# Mutating an antibody Fv against a Deinococcus EFTu/EF1A C-terminal domain protein

The target, a Deinococcus translation elongation factor EFTu/EF1A C-terminal domain-containing protein (possibly one domain of it): MQENRGKEQPDVAAEISYLSPDRGRKSGIQSGAWSHLHYQNETWHVWQHFKDTAWVWPGETHTVYLSFQYPLLQVGRLDVGTTFVLVEGARVVAYGKVTQLLHLAENTEQQRTSPFQEVQE

The starting antibody Fv: VH: EVQLVESGGVVVQPGGSLRLSCAASGFNIELYSMSWVRQAPGKGLEWVSLIFNEIGLIYYADSVKGRFTISRDNSKNSLYLQMSSLRAEDTALYYCASLDYDDDNYYYSAMAVWGKGTTVTVSS VL: DIQMTQSPSSLSASVGDRVTITCQASQVIDNYLNWYQQKPGKAPKLLIYDATSLHTGVPSRFSGSGSGTDFTFTISSLQPEDIATYYCQQVYGYPWTFGPGTKVDIK

In silico complex, binder last:
Amino acid sequence: MQENRGKEQPDVAAEISYLSPDRGRKSGIQSGAWSHLHYQNETWHVWQHFKDTAWVWPGETHTVYLSFQYPLLQVGRLDVGTTFVLVEGARVVAYGKVTQLLHLAENTEQQRTSPFQEVQE
Amino acid sequence: EVQLVESGGVVVQPGGSLRLSCAASGFNIELYSMSWVRQAPGKGLEWVSLIFNEIGLIYYADSVKGRFTISRDNSKNSLYLQMSSLRAEDTALYYCASLDYDDDNYYYSAMAVWGKGTTVTVSS
Amino acid sequence: DIQMTQSPSSLSASVGDRVTITCQASQVIDNYLNWYQQKPGKAPKLLIYDATSLHTGVPSRFSGSGSGTDFTFTISSLQPEDIATYYCQQVYGYPWTFGPGTKVDIK
């Protein structure tokens, strides 16, 4: 339930705009990357997967599949249109907006018997 | 040359307010996360606050939360610390620092550029 | 909050000696640890980030090691200009915290 679910079982899809090299990352992001997603005053661990490419580059905008470490805790907070940022350490690297709720509900069913432990950055 | 210069430190009464400024030159602060760190006389370093490179993502030390406000003005290339409800224990040399300044590394959350500091004394 | 401790609180050594300072976190912080040097009357200077990586321009006699909770900072051959107080800092969680410092003097 806290494992990377890849492209086959993502929680949501989002449109993510990665900041230009002078503002965000200076290098590309490989599909499957572990990242931190911040919204509504909390930071969450996610995996990023790209539908049609192995890499995305600073300055680009892509549809990205997101899988949360704790999908159960996103229910009731995360919805289509929710905006967020991606952070790495003390640096914002991307802006995003949720475009589809894919498997979020299904993935929370698999997690409902386990206590949650929140991780704060 | 990359430089940070703090100003605004003075003697102020307990309960008073004060705004510190930090002017950057040689680089554009809007591209970097910025921090305040303080050092009481004869004591170690204490982290005070952080503002991220983008958006209003901001964190504070517990000892100053609710009393201090970090902000920046990109048009003046300057960072600020608005302090209120000042206490004797806020007496310190206040440093401004910039994070993530490295040609080869992006994201290590380390204070690479420091100013010389400005002294705040809270005394009656 | 994550507390940081350092040992020793102070030391004296001869020029050329190997100097070792330890830093311990109250919980696992992975490799999210920095080391700073502060000479008397000066601002701190970043030496090491990510526990082991030398910041640009830092002499190779400085090194860092460790991960998790236990970290070590080493000066392989102490020089007169290394007289300073050395601080570790965790950047794993907020609030960020420094260790109490280790003062290094020459005998």

Binder residues carry H: (heavy) or L: (light), target residues carry no prefix, and numbering is sequential along each chain. All structures and binding outcomes here were computed, not measured.

The site comprised a loop stretch from L19 to S27, a strand-loop-strand segment from V85 to Y95, and nearby W34 and H38. It offered positive charges (R23, R25, K26, R91), hydrophobic side chains and accessible backbone. Each variant was compared with the baseline, the best design up to that point.

## H:S33G and H:S109G

Both serines, in CDR-H1 and CDR-H3 respectively, hydrogen-bonded to the A90 backbone. The variant's predicted grip was far looser. It could not be placed reliably on the target, plausibly because glycine has no side chain to make either bond.

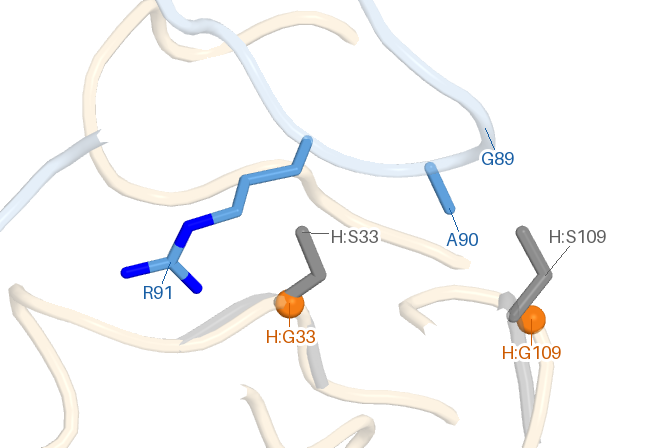
H:S33G and H:S109G near G89, A90 and R91, overlaid on the baseline pose, with old side chains gray, new ones orange and target residues blue. The close-ups each come from a single predicted structure, whose polar contacts are dashed; some don't hold up in repeat predictions, and the text doesn't count them.

## H:S33G and H:E54D

H:S33 bonded to A90. H:E54, in CDR-H2, lay against L19, V92 and Y95, formed a salt bridge with R23 and hydrogen-bonded to Y95. These mutations sharply lowered predicted affinity, and no dependable pose emerged. Removing a hydroxyl and shortening the acid may have loosened two attachment points at once.

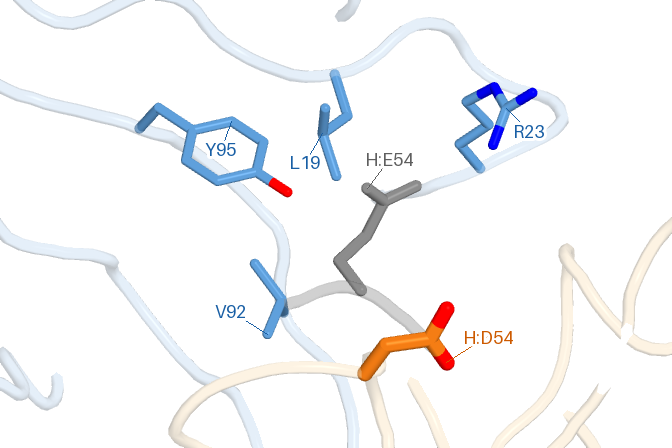
H:E54D overlaid on the baseline pose, beside L19, R23, V92 and Y95.

## H:S33P, H:N53L, H:Y107D and H:S109A

The serines held A90, while H:N53 bonded to the R23 and V92 backbones and rested against R91 and V92. H:Y107 had no stable contact. The combination was predicted to be strongly affinity-reducing. Its pose was uncertain, perhaps because three hydrogen-bonding side chains had become nonpolar.

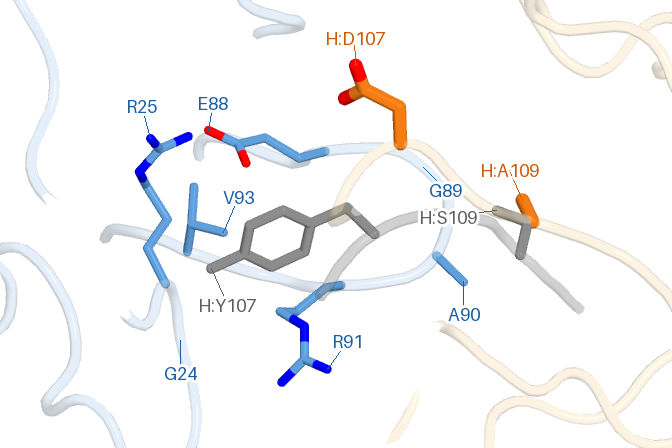
H:Y107D and H:S109A with R25 and the E88–R91 stretch.

## H:D103N and H:S109P

In CDR-H3, H:D103 grazed K26 and H:S109 bonded to A90. The variant lost predicted affinity. H:N103 found no lasting partner, and H:P109 sat against G89 without the A90 bond. Nonpolar contact may have been a poor substitute, although removing the acid could also have mattered.

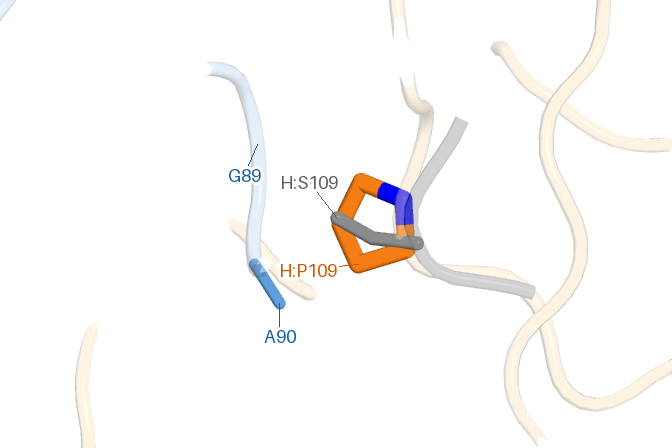
H:S109P beside G89 and A90.

## H:L31I and L:Y94R

H:L31 leaned on R23 and bonded to R91 through its own backbone; L:Y94, in CDR-L3, brushed A90. The modelled grip was looser than before. H:I31 kept both interactions, while L:R94 made no stable contact. Such small differences did not explain the loss.

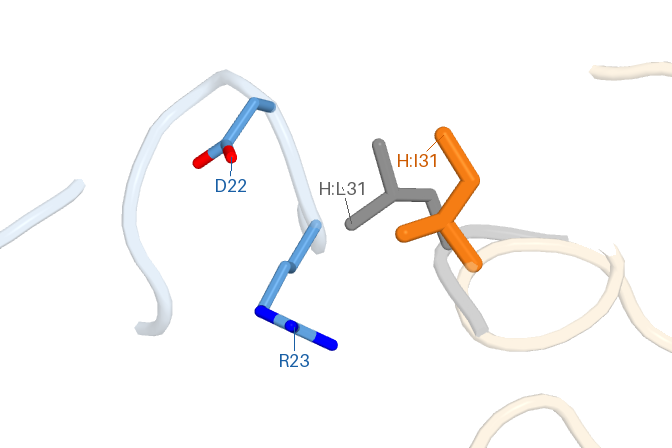
H:L31I beside D22 and R23.

## H:Y107N and L:Y32E

Neither tyrosine, in CDR-H3 and CDR-L1 respectively, touched the target consistently. The pair raised predicted affinity and became the baseline. Neither replacement made steady contact either, but H:Y108 now packed against E88 and R91. The benefit may have come indirectly, through a reshaped CDR-H3 or added negative charge facing a basic site.

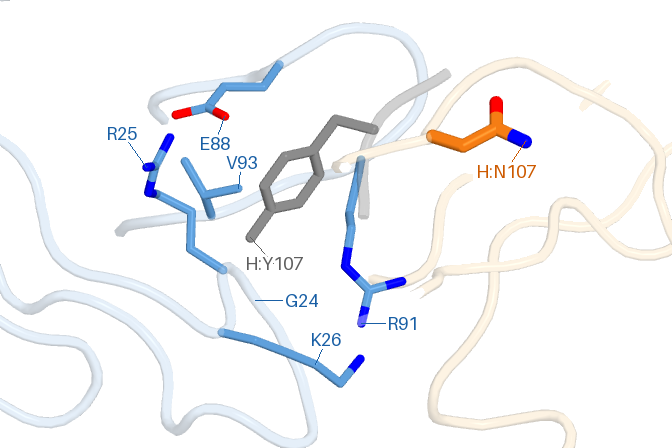
H:Y107N with R25, K26, E88 and R91.

## H:S33G and H:Y101P

H:S33 bonded to A90, while H:Y101 lay against R25, K26 and R91 and bonded to the K26 backbone. The computed verdict was strongly affinity-reducing, with no trustworthy pose. Proline lacks tyrosine's broad ring and hydroxyl, but H:S33G, shared with two earlier large losses, could equally have been responsible.

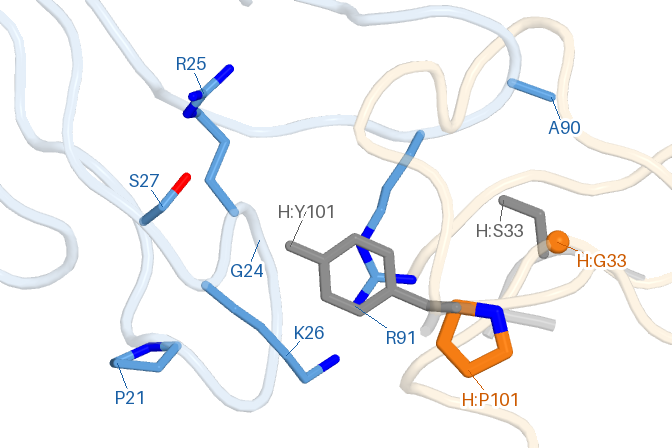
H:Y101P and H:S33G overlaid on the baseline pose, near R25, K26, A90 and R91.

## H:L31P and H:G56N

H:L31 contacted R23 and R91, whereas H:G56 had no regular partner. The variant was predicted to lose affinity. H:P31 retained the backbone bond to R91 but left R23, and H:N56 only skimmed V85. The lost packing may have outweighed that faint new contact.

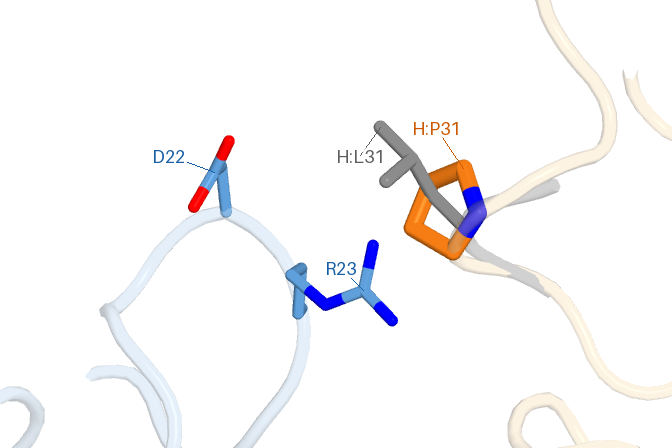
H:L31P beside D22 and R23.

## H:S33F, H:L50A, H:L99F and H:D103R

H:S33 and H:L50 both met A90, H:L99 had no stable contact, and H:D103 rested against K26. The predicted grip was much looser, and the pose could not be trusted. Phenylalanine may have crowded A90, or arginine repelled K26; the four effects could not be separated.

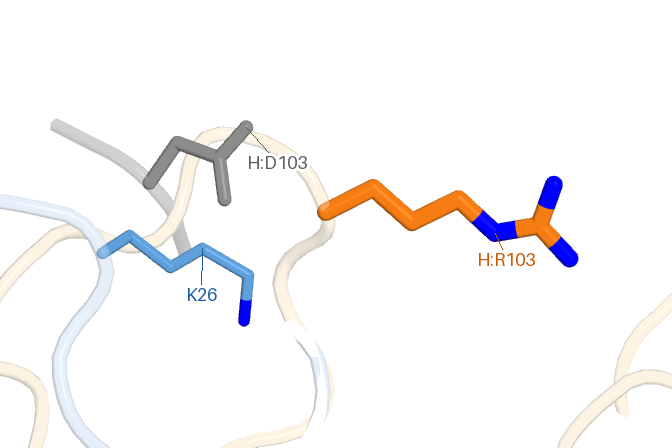
H:D103R overlaid on the baseline pose, next to K26.

## H:I55G and H:G56N

In CDR-H2, H:I55 packed against V85 and Y95, while H:G56 made no steady contact. These mutations raised predicted affinity and were carried forward. H:G55 gave up the packing and H:E30 lost its salt bridge to R23, but H:N56 hydrogen-bonded to Y95. The same asparagine had missed Y95 when it followed isoleucine, so a flexible glycine may have let it turn into position.

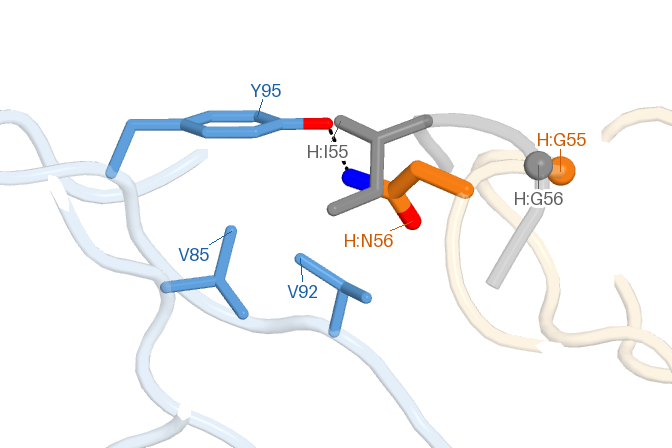
H:I55G and H:G56N with V85, V92 and Y95.

## H:E54D and H:N56F

Both residues hydrogen-bonded to Y95, and H:E54 also engaged L19, R23 and V92. The pair was affinity-reducing in the prediction. H:D54 reached only V92, H:F56 had no steady partner, and H:D103 left K26. Although H:E30 and H:L31 regained R23, that apparently could not offset losing both Y95 bonds and the glutamate's salt bridge.

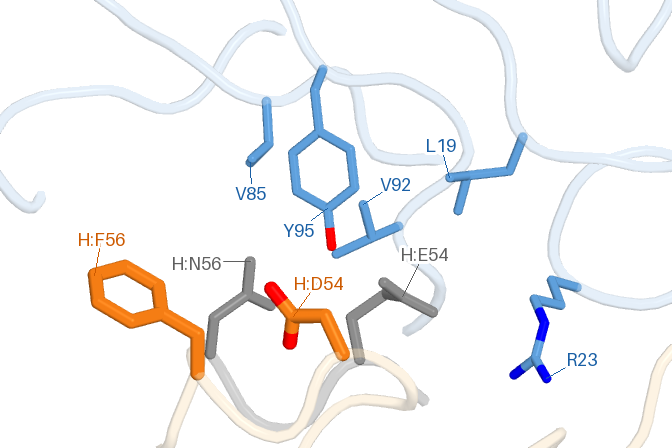
H:E54D and H:N56F with L19, R23, V92 and Y95.

## H:Y59N and H:Y108F

H:Y59 lightly touched H38 and T43, and H:Y108 packed against E88 and R91. The variant lost modelled affinity. H:N59 fell out of contact and H:F108 merely brushed E88, G89 and A90, though H:L31 picked up D22. Tyrosine's hydroxyl may have helped seat the ring between charged neighbors.

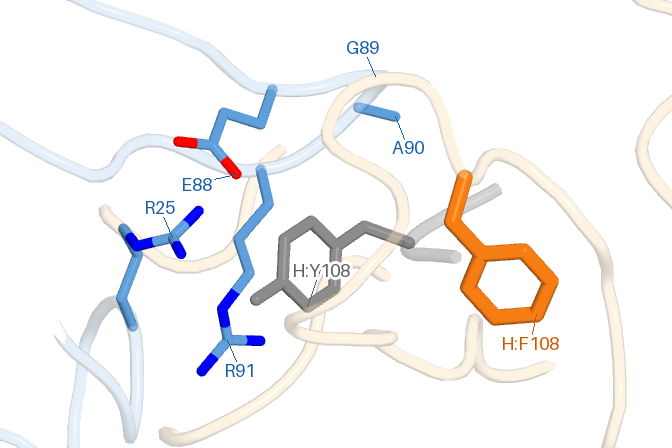
H:Y108F with E88, G89, A90 and R91.

## H:L31Y and H:S109Y

H:L31 bonded through its backbone to R91, and H:S109 bonded to A90. The computed grip was far looser. H:Y31 kept its bond and added D22, and H:D103 bonded to S27. However, H:Y109 covered G89 and A90 without a hydrogen bond, and H:Y108 lost R91. Bulk probably could not replace a well-placed polar group.

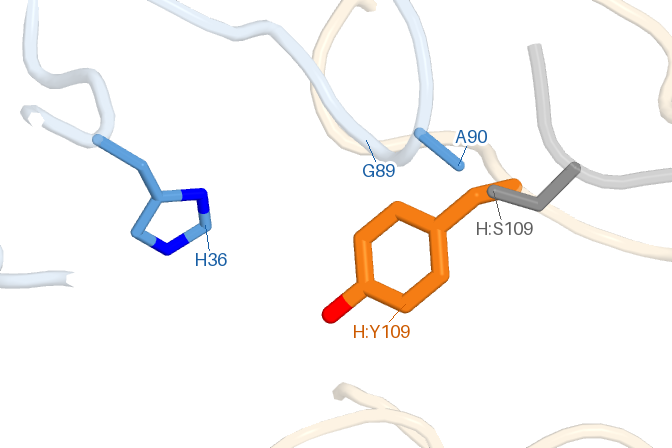
H:S109Y beside H36, G89 and A90.

## H:E30D, H:L31P, H:L99I and H:S109D

H:E30 had no steady contact, H:L31 bonded to R91, H:L99 grazed A90, and H:S109 bonded to the A90 backbone. Together the mutations raised predicted affinity, giving a new baseline.

H:D109 kept the A90 bond while also packing against G89 and A90. H:P31 traded R91 for packing on R23, H:D30 brushed D22 and R23, and H:I99 had no stable contact. H:D103 gained hydrogen bonds to R25 and S27 and a salt bridge with R91. That network plausibly outweighed the packing lost by H:L50 on A90, H:D103 on K26 and H:Y108 on E88. No single mutation could be credited, and H:L31P had earlier accompanied a loss.

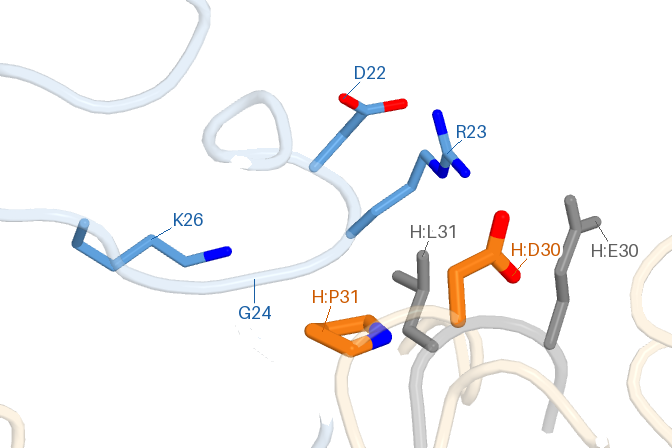
H:L31P and H:E30D with D22, R23, G24 and K26.

## H:P31F, H:E54Y, H:Y59W and L:Y94R

H:P31 lay against R23, and H:E54 engaged L19, R23, V92 and Y95. H:Y59 and L:Y94 skimmed H38 and A90, respectively. The set was predicted to be strongly affinity-reducing.

H:F31 met D22 and R23, H:W59 had no steady partner, and L:R94 grazed G89. H:Y54 packed against V85, V92 and Y95 without the glutamate's polar bonds. H:N56 lost Y95, and H:D103 lost its bonds to R25 and R91. A salt bridge from H:D30 to R23 and renewed packing on A90 and K26 apparently could not repay those losses.

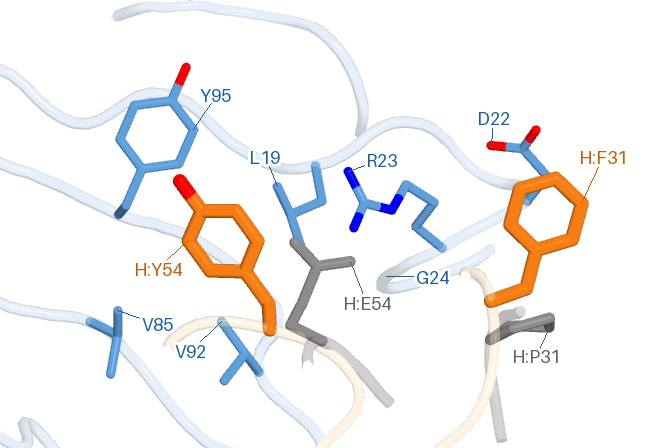
H:E54Y and H:P31F with L19, D22, R23, V92 and Y95.

## H:P31L and H:E54D

H:P31 and H:E54 both contacted R23, with the glutamate also reaching L19, V92 and Y95. The variant lost much of its predicted affinity. H:L31 met D22 and recovered its R91 bond, but H:D54 again touched only V92. H:N56 lost Y95, and H:D103 exchanged its R25 and R91 bonds for packing on K26. Aspartate kept the charge but seemed one carbon too short.

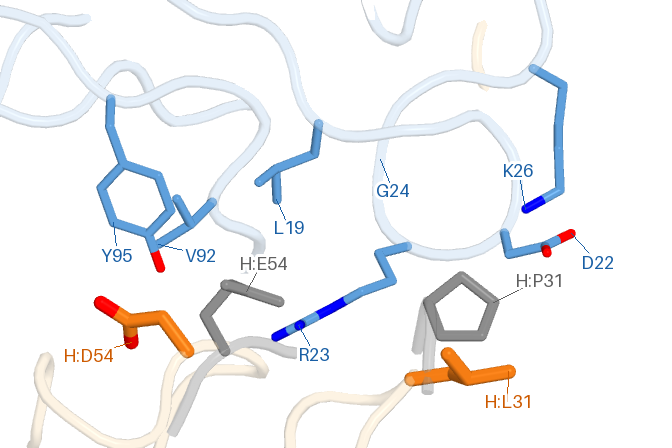
H:E54D and H:P31L with L19, D22, R23, V92 and Y95.

## The best design and what the target wants

The best design combined H:Y107N and L:Y32E, H:I55G and H:G56N, and H:E30D, H:L31P, H:L99I and H:S109D. Its predicted binding was far stronger than the starting design's, and its interface was modelled confidently.

Its sequences: VH: EVQLVESGGVVVQPGGSLRLSCAASGFNIDPYSMSWVRQAPGKGLEWVSLIFNEGNLIYYADSVKGRFTISRDNSKNSLYLQMSSLRAEDTALYYCASIDYDDDNYNYDAMAVWGKGTTVTVSS VL: DIQMTQSPSSLSASVGDRVTITCQASQVIDNELNWYQQKPGKAPKLLIYDATSLHTGVPSRFSGSGSGTDFTFTISSLQPEDIATYYCQQVYGYPWTFGPGTKVDIK

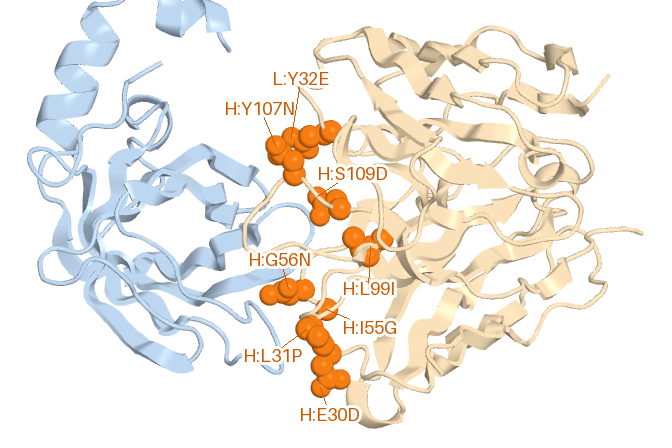
The whole final complex, with the target pale blue, the binder pale orange and side chains that differ from the start as orange spheres.

The predictions favored small polar side chains bonding to the A90 backbone: serine at H:33, and serine or aspartate at H:109. Around them, H:F52 covered V87 and A90–V92, and L:W96 packed on A90.

In CDR-H2, they favored a glutamate at H:54, long enough to engage both R23 and Y95. Asparagine at H:53 bonded to the R23 and V92 backbones, asparagine at H:56 reached Y95 when preceded by glycine, and H:L57 rested against H38. In CDR-H3, aspartate at H:103 tied R25–S27 to R91, while tyrosines supplied both packing and hydrogen bonds, H:Y101 at K26 and R91, and H:Y106 at W34, E88 and G89.

The predictions argued against replacing H:S33, shortening or neutralizing H:E54, removing the acid at H:103, and exchanging the hydrogen bond at H:109 for packing alone. Because every variant carried several mutations, these preferences remain inferences from recurring patterns.